# Fitting a small helical binder to a glycoside hydrolase

How does a small protein hold on to a surface where oily and polar side chains lie side by side? Covering nonpolar groups releases water and is generally favorable, while covering a charge or an amide has a cost unless the binder supplies a new partner. A largely helical site on a bacterial glycoside hydrolase family protein poses just this problem.

The target sequence is: MENIRRQLIRHEGLRLRPYKCSAGKITIGVGRNIEDRGITEAEAMVMLKNDIAGARADVDSLLDEFGIRKWELNQARLDALTNMAFNLGRKRLSGFKKMIAAIKDRNFDLAAAEMLNSKYARDVGQRAVELSNQLFSGKYQDQRG

The starting design, a 66-residue minibinder, is: MEKIFKLLRKFARSSSYYDFFASLLEYLFKRAKRNKKKAERLRRLANKVLRFFQRQLKKYLKKQKQ

Predicted complex (target, then binder):
Amino acid sequence: MENIRRQLIRHEGLRLRPYKCSAGKITIGVGRNIEDRGITEAEAMVMLKNDIAGARADVDSLLDEFGIRKWELNQARLDALTNMAFNLGRKRLSGFKKMIAAIKDRNFDLAAAEMLNSKYARDVGQRAVELSNQLFSGKYQDQRG
Amino acid sequence: MEKIFKLLRKFARSSSYYDFFASLLEYLFKRAKRNKKKAERLRRLANKVLRFFQRQLKKYLKKQKQ
Repeated sequence: MENIRRQLIRHEGLRLRPYKCSAGKITIGVGRNIEDRGITEAEAMVMLKNDIAGARADVDSLLDEFGIRKWELNQARLDALTNMAFNLGRKRLSGFKKMIAAIKDRNFDLAAAEMLNSKYARDVGQRAVELSNQLFSGKYQDQRG
Repeated sequence: MEKIFKLLRKFARSSSYYDFFASLLEYLFKRAKRNKKKAERLRRLANKVLRFFQRQLKKYLKKQKQ
């Protein structure tokens, strides 16, 4: 396994951004023709795991910046913020100053209202309804719908 | 204000989120009543939240007809 892995990386290269192979197909990684083959579910789950970890690190950093300890939020509320960071990035999330200030005051009703009073909420619609309710209630939302 | 409560009843019959919506607006108007310095800001926020939910309701009803 290790020898064939090194050989393929040497022959195909390791490219972390999309490119066109010699046959003109959109390709990434170690010669993966994603145009025709795509990715597997297992590969998508690894990408998601890494992306969630990054988004959570952004939330932790933001909470620290504003003096909010993460254990003051339950997991559902932390995950509402993580979902926002996943969608927006740290920079745009840090711009929700009134929402974050309300969270610091443990005023989750106000925090939810401030999330809904945003361009983000207008852009994503029902996603923002679900996230604001999760932030408001401290409970994961029912997926039946 | 009365128009808001009439709309809440219509929305409540057509949406699983009516409890969240009603609770959030009730909180904002109660807080505006208790905090005179922030009253205008809180009323404006409540109106923006109401408008957001009105837009979501319109989108939902449009999809139901298609």

All structures and binding outcomes here are computational estimates, and none has been measured. A script chooses the edits, applying them each time to the best design so far. Positions up to 66 refer to the binder, and every higher number belongs to the target.

## Along the binder's third helix

What does R to Q at position 55 do? The original arginine only grazes the target's R122. The design ranks about the same, so the edit is set aside. Glutamine makes no lasting contact, and removing a positive charge near R122 seems to matter little.

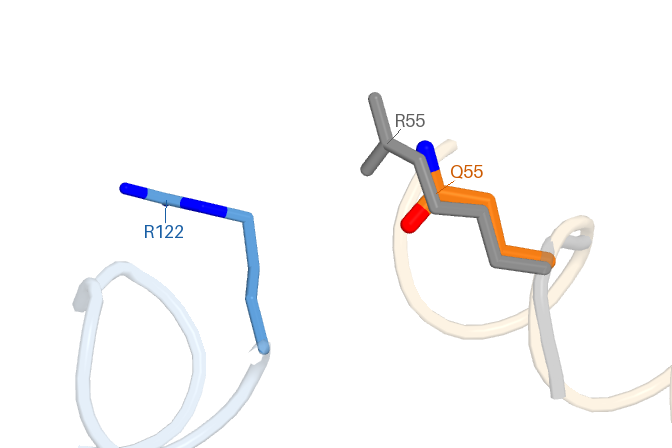
R to Q at position 55 is shown beside target R122, with the old side chain in gray, the new one in orange and the target in blue. These views use one predicted model apiece and draw its polar contacts as dashes; a bond that most other predictions lack is treated as absent in the text.

What about Q to N at position 54, where the glutamine has no regular contact with the target? The predicted effect is positive, and this becomes the best design so far. The shorter asparagine finds no partner either, but contacts shift elsewhere. Binder L24 reaches target F136, and R31 gains a hydrogen bond to N107 and a salt bridge with D109. Meanwhile, Y27 loses its hydrogen bond to N107, and F53 leaves L116. A small change in how the binder sits may be responsible, though nothing at position 54 explains the gain.

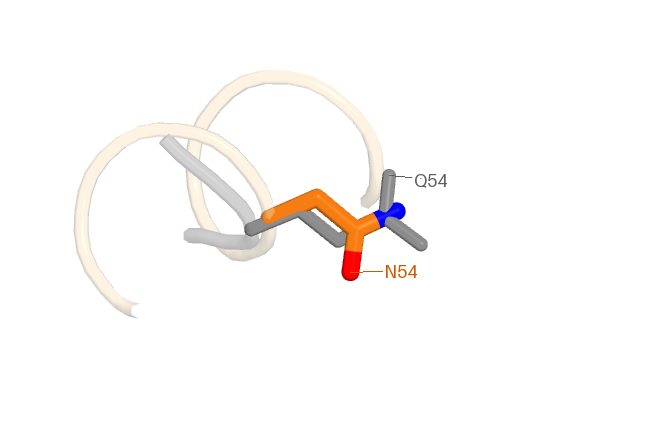
Q to N at position 54 is shown with no target residue near enough to draw.

How does K to N at position 48 fare? The lysine rests against target N117, in a loop. This edit is predicted to boost binding and is carried forward. N48 still packs there and adds a hydrogen bond to N117, plausibly because two amides can pair as donor and acceptor. In addition, binder F20 reaches A112, and Y27 touches L110 and recovers its bond to N107, while R31 loses its recent polar contacts. The new amide pairing may therefore be only part of the reason.

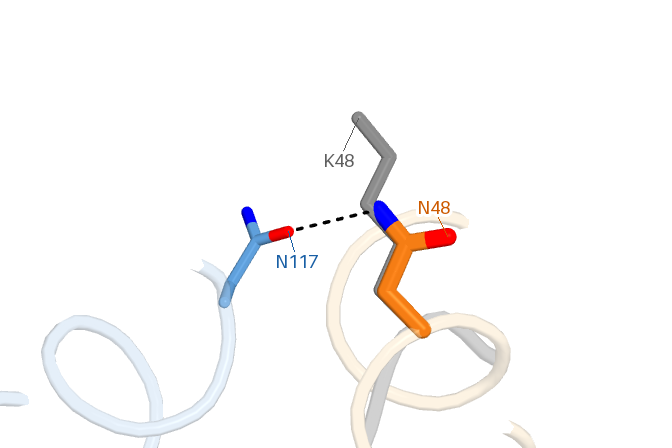
K to N at position 48 is shown next to target N117.

## The face of the second helix

What happens with L to Y at position 24? This leucine lies against target D109, A112 and A113. The design ranks far worse, and the model cannot place it reliably on the target. There are no new contacts to interpret, but a long ring with a polar tip probably fits poorly where leucine sits so close to the target helix. Leucine stays.

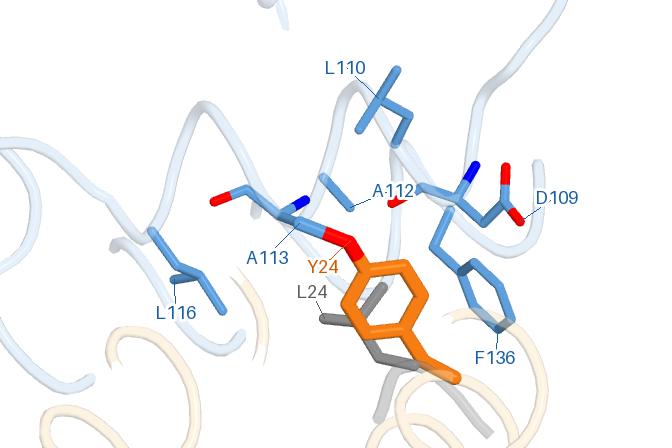
L to Y at position 24 is shown among target residues including D109, A112 and A113.

Does Y to H at position 17 make a difference? The tyrosine leans on target V129. Predicted binding is essentially unchanged, and the edit is not kept. Histidine touches the same valine, suggesting that this contact does not require the larger ring.

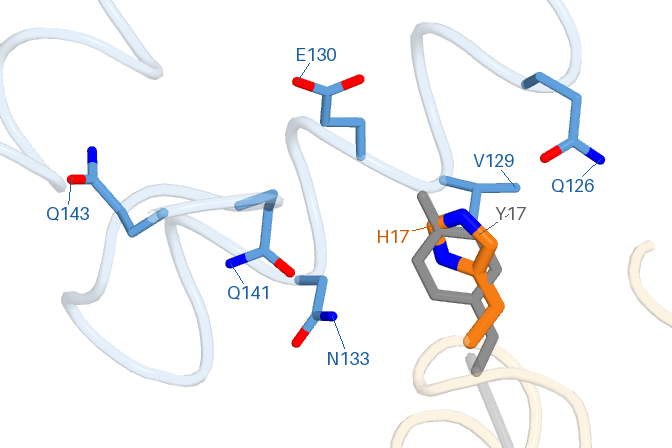
Y to H at position 17 is shown with nearby target residues including Q126, V129 and N133.

How does the model respond to F to H at position 20? The phenylalanine spans target A112, L116, S132, N133 and F136. The edit is predicted to diminish binding and is dropped. Histidine forms hydrogen bonds to S132 and N133 and stays against N133 and F136, but it no longer reaches A112 or L116. The added polar bonds apparently do not repay the lost nonpolar packing.

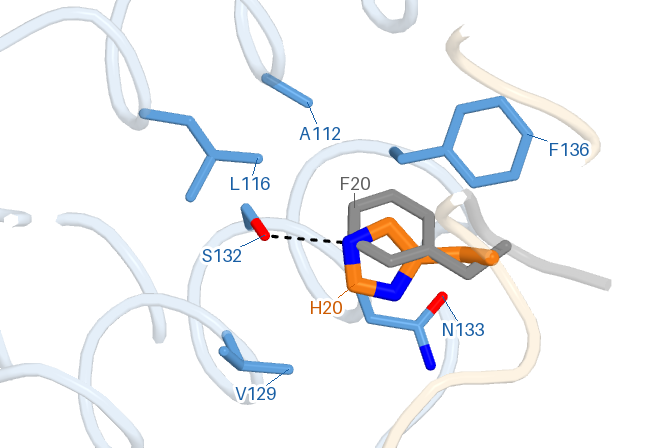
F to H at position 20 is shown with target A112, L116, V129, S132, N133 and F136.

What comes of R to H at position 31, where the arginine just brushes target N107? The ranking hardly moves, so arginine remains. Histidine has no consistent contact, and there was probably little here to lose.

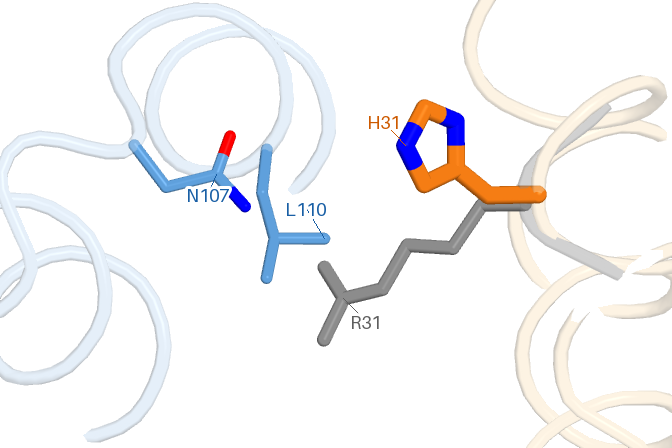
R to H at position 31 is shown near target N107 and L110.

## Around the rim and beyond it

What if a design combines L to S at position 8, Y to D at position 17 and Y to F at position 18? Of the old residues, only Y17 steadily touches the target, at V129. L8 sits in the first helix and Y18 in the second. By the model, this design is more likely to bind, and all three edits are carried forward. D17 keeps the V129 contact and adds a hydrogen bond to target Q126, whose amide is a natural donor for a carboxylate. S8 and F18 make no lasting contact. The new bond is an appealing explanation, but the other edits could affect the binder's own fold, so none can take the credit alone.

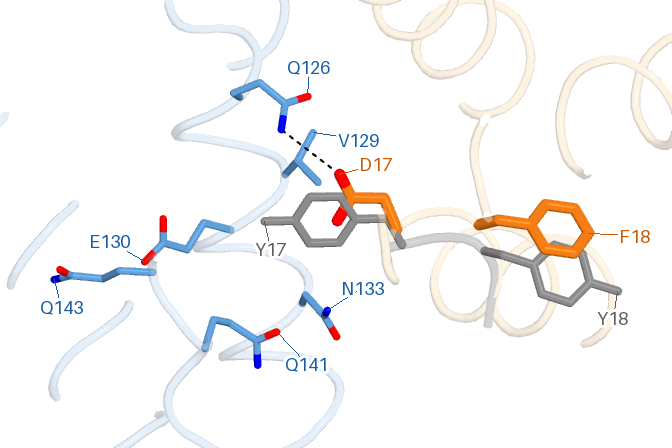
Y to D at position 17 and Y to F at position 18 are shown with target residues including Q126, V129 and N133.

What is the effect of Q to F at position 56? This third-helix glutamine sits against target G125. The predicted effect is neutral, and glutamine is retained. The ring packs against Q126 and V129, while binder D17 loses V129 and S23 settles against F136. N48 also trades its N117 contacts for a hydrogen bond to the backbone of target L116. These gains and losses may roughly cancel.

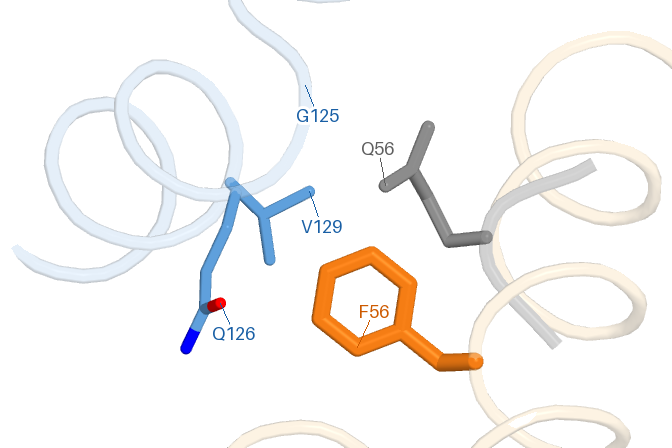
Q to F at position 56 is shown with target G125, Q126 and V129.

Would R to Q at position 31 change anything? In the best design so far, the arginine lightly touches target N107 and L110. The two designs rank about level, and the edit is left behind. Like histidine, glutamine finds no steady partner, which suggests that the positive charge contributes little.

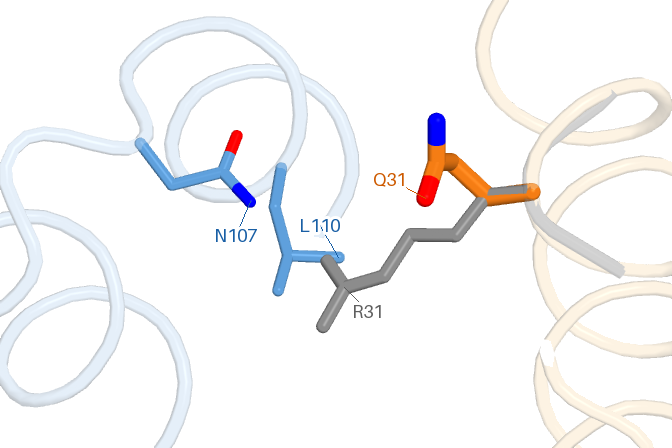
R to Q at position 31 is shown beside target N107 and L110.

And L to E at position 61? This leucine, late in the third helix, has no sustained contact with the target. The model finds binding about as likely as before, so the edit is not adopted. Glutamate also stays clear of the target, probably explaining why such a large chemical change is tolerated.

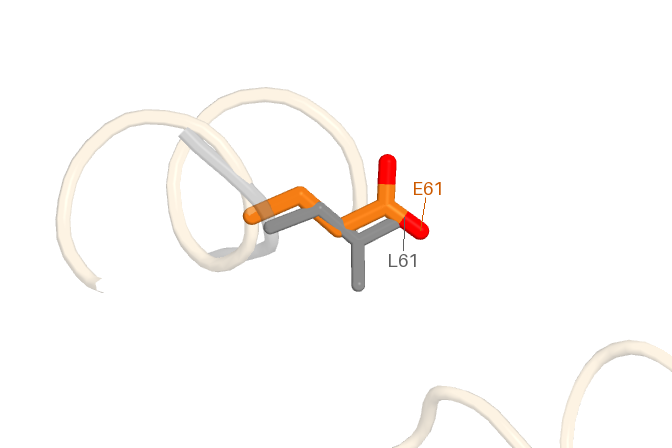
L to E at position 61 is shown with no target residue within drawing range.

## Where the binder meets the target's helices

How does L to Q at position 28 turn out? The leucine, on the second helix, covers target A113. The predicted effect is strongly negative, with no dependable bound arrangement, and the edit is discarded. Alanine's methyl group offers an amide no hydrogen bond, so a likely cause is the cost of burying a polar group where leucine provided oily packing.

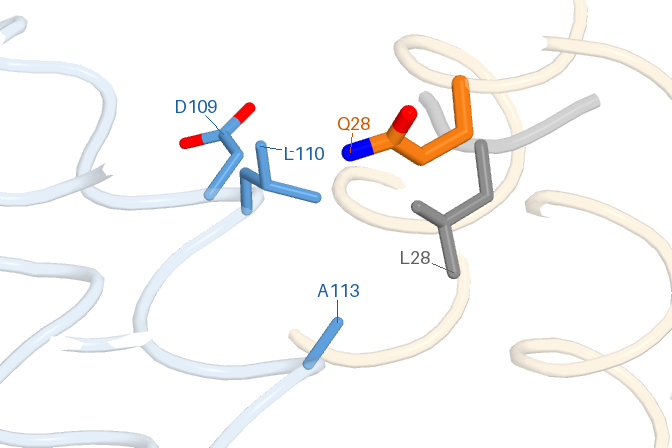
L to Q at position 28 is laid onto the earlier design's pose, with target D109, L110 and A113.

What does F to H at position 20 do now that nearby positions 17 and 18 have changed? Phenylalanine still touches target A112, L116, S132, N133 and F136. The design again ranks worse, and F20 stays. Histidine bonds to N133 and packs against it and F136, but gives up the rest. The repeated result supports the idea that this patch prefers a larger, less polar ring.

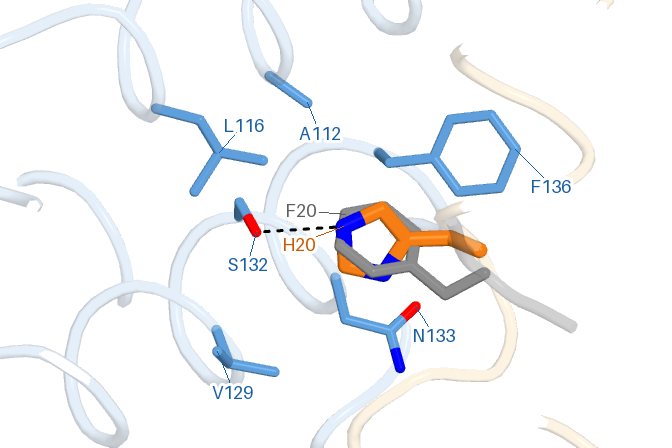
F to H at position 20 is shown amid target residues including L116, N133 and F136.

Where does Y to W at position 27 lead? This second-helix tyrosine forms a hydrogen bond to target N107 and lies across D109 and L110. There is no appreciable change in rank, so tyrosine is kept. Tryptophan packs against the same residues without the hydrogen bond, and its broader ring may make up the difference.

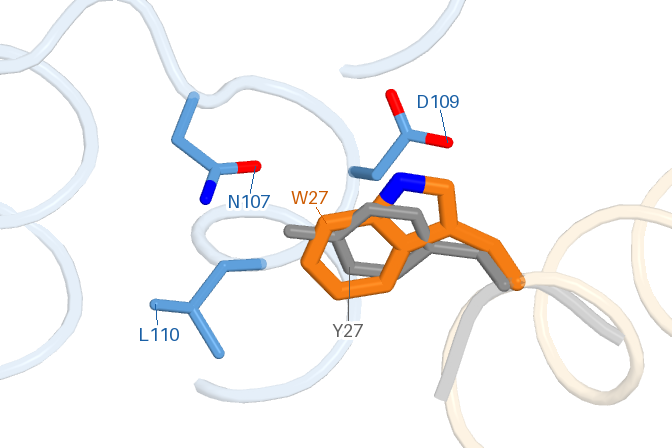
Y to W at position 27 is shown with target N107, D109 and L110.

What follows from combining F to S at position 20, L to F at position 28 and L to F at position 42? F20 covers the target patch around L116 and F136, L28 meets A113, and L42 in the third helix skims L110. The model rates this design far less likely to bind and gives it no trustworthy placement, so none of the edits survives. Serine would remove most of the packing at position 20, and the new rings could crowd their surroundings, but these effects cannot be separated.

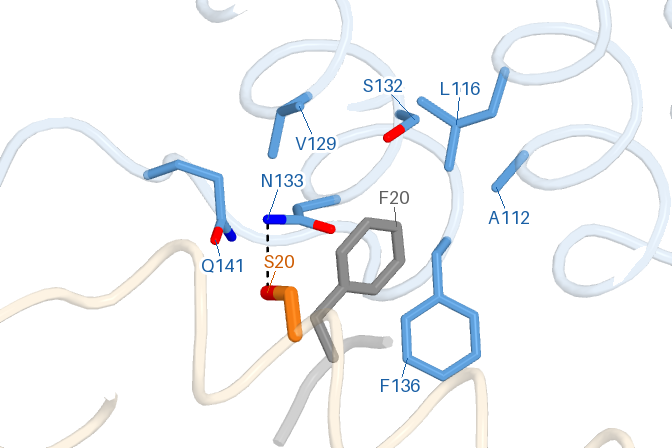
F to S at position 20 is shown with target residues including A112, L116, N133 and F136.

How about Q to T at position 56, where glutamine contacts target G125? Predicted binding holds steady, and the best design so far is unchanged. Threonine only just reaches Q126. As with phenylalanine here, binder S23 gains F136, D17 loses V129, and N48 moves from N117 to the L116 backbone. Such different side chains ranking alike suggests a permissive position.

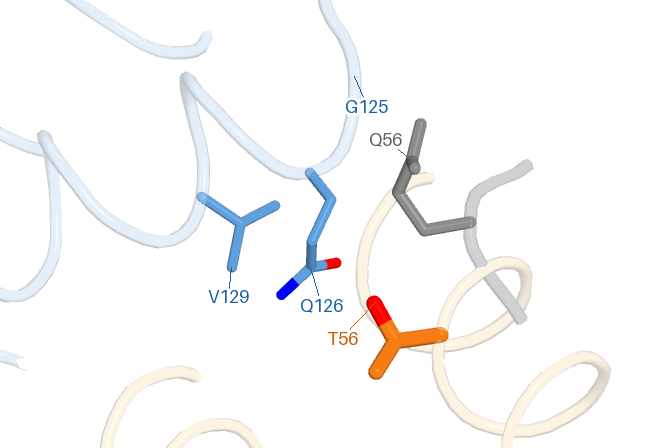
Q to T at position 56 is shown near target G125, Q126 and V129.

What does the model make of F to T at position 20? The existing ring bridges target A112 and L116 on one side and S132, N133 and F136 on the other. The edit is predicted to diminish binding sharply and is rejected. Threonine manages only a hydrogen bond to N133 and packing against F136. It covers less of the patch than histidine and suffers a larger drop, consistent with broad nonpolar coverage being what matters here.

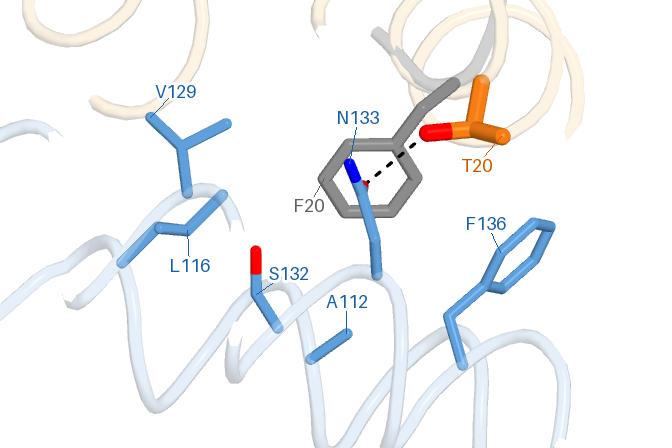
F to T at position 20 is shown with target A112, L116, V129, S132, N133 and F136.

How do S to R at position 23, Y to W at position 27 and Q to F at position 56 behave together? Beforehand, S23 faintly touches target F136, Y27 bonds to N107 and lies over D109 and L110, and Q56 meets G125. The combination ranks about the same and is not taken up. R23 rests on F136, W27 covers N107, D109 and L110, and F56 reaches Q126 and V129. Binder F20 gains V129 as D17 loses it, and N48 again exchanges N117 for the L116 backbone. Extra bulk at the rim seems to rearrange contacts without a net benefit.

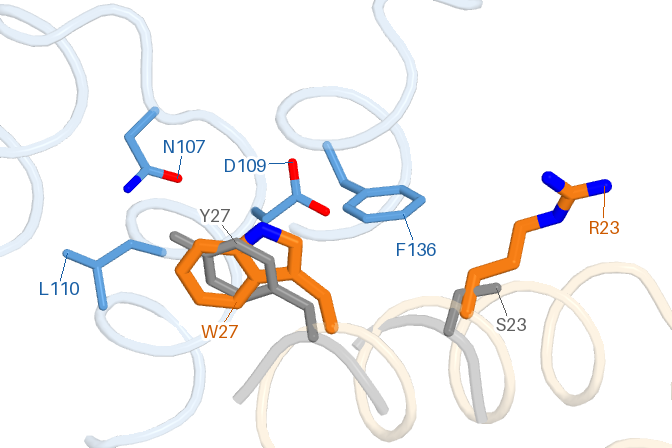
Y to W at position 27 and S to R at position 23 are shown with target N107, D109, L110 and F136.

## The interface as a whole

The best design overall carries L to S at position 8, Y to D at position 17, Y to F at position 18, K to N at position 48 and Q to N at position 54. It ranks far better than the start, and its interface is predicted with confidence.

Its sequence is: MEKIFKLSRKFARSSSDFDFFASLLEYLFKRAKRNKKKAERLRRLANNVLRFFNRQLKKYLKKQKQ

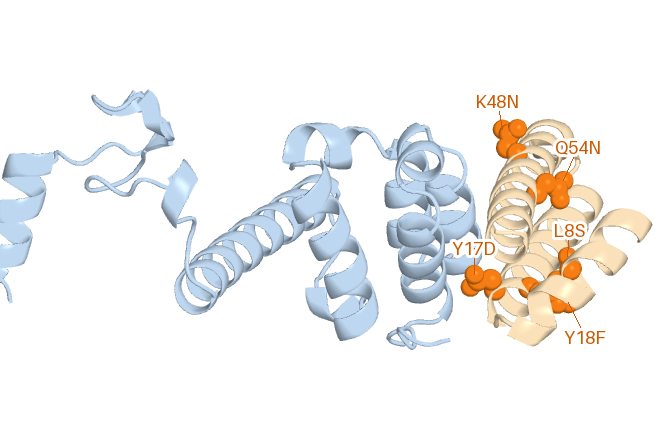
The final complex is shown with the target in pale blue, the binder in pale orange and side chains that differ from the start as orange spheres.

The predictions favor a closely fitted nonpolar center. That means phenylalanine at binder position 20, spanning the target from A112 and L116 to F136, and leucines at positions 24 and 28 against A113. Binder F21, L45, V49 and F52 extend this surface, and R41 forms a salt bridge with target E114 despite lying near the like charge of K98. Those residues are never edited, so their preferences remain untested.

Around the center, the predictions favor short polar partners for the target's amides: N48 facing N117 and, less certainly because it arrives with other edits, D17 facing Q126. Asparagine is also preferred to glutamine at position 54, for no clear structural reason. Position 27 accepts either tyrosine or tryptophan, while positions 31, 56 and 61 are indifferent to the replacements tried.

The edits to avoid, by the model, are a smaller polar residue at position 20, a bulky tyrosine at 24 and a polar glutamine at 28. On this target, a new hydrogen bond looks most useful when the nonpolar packing stays intact.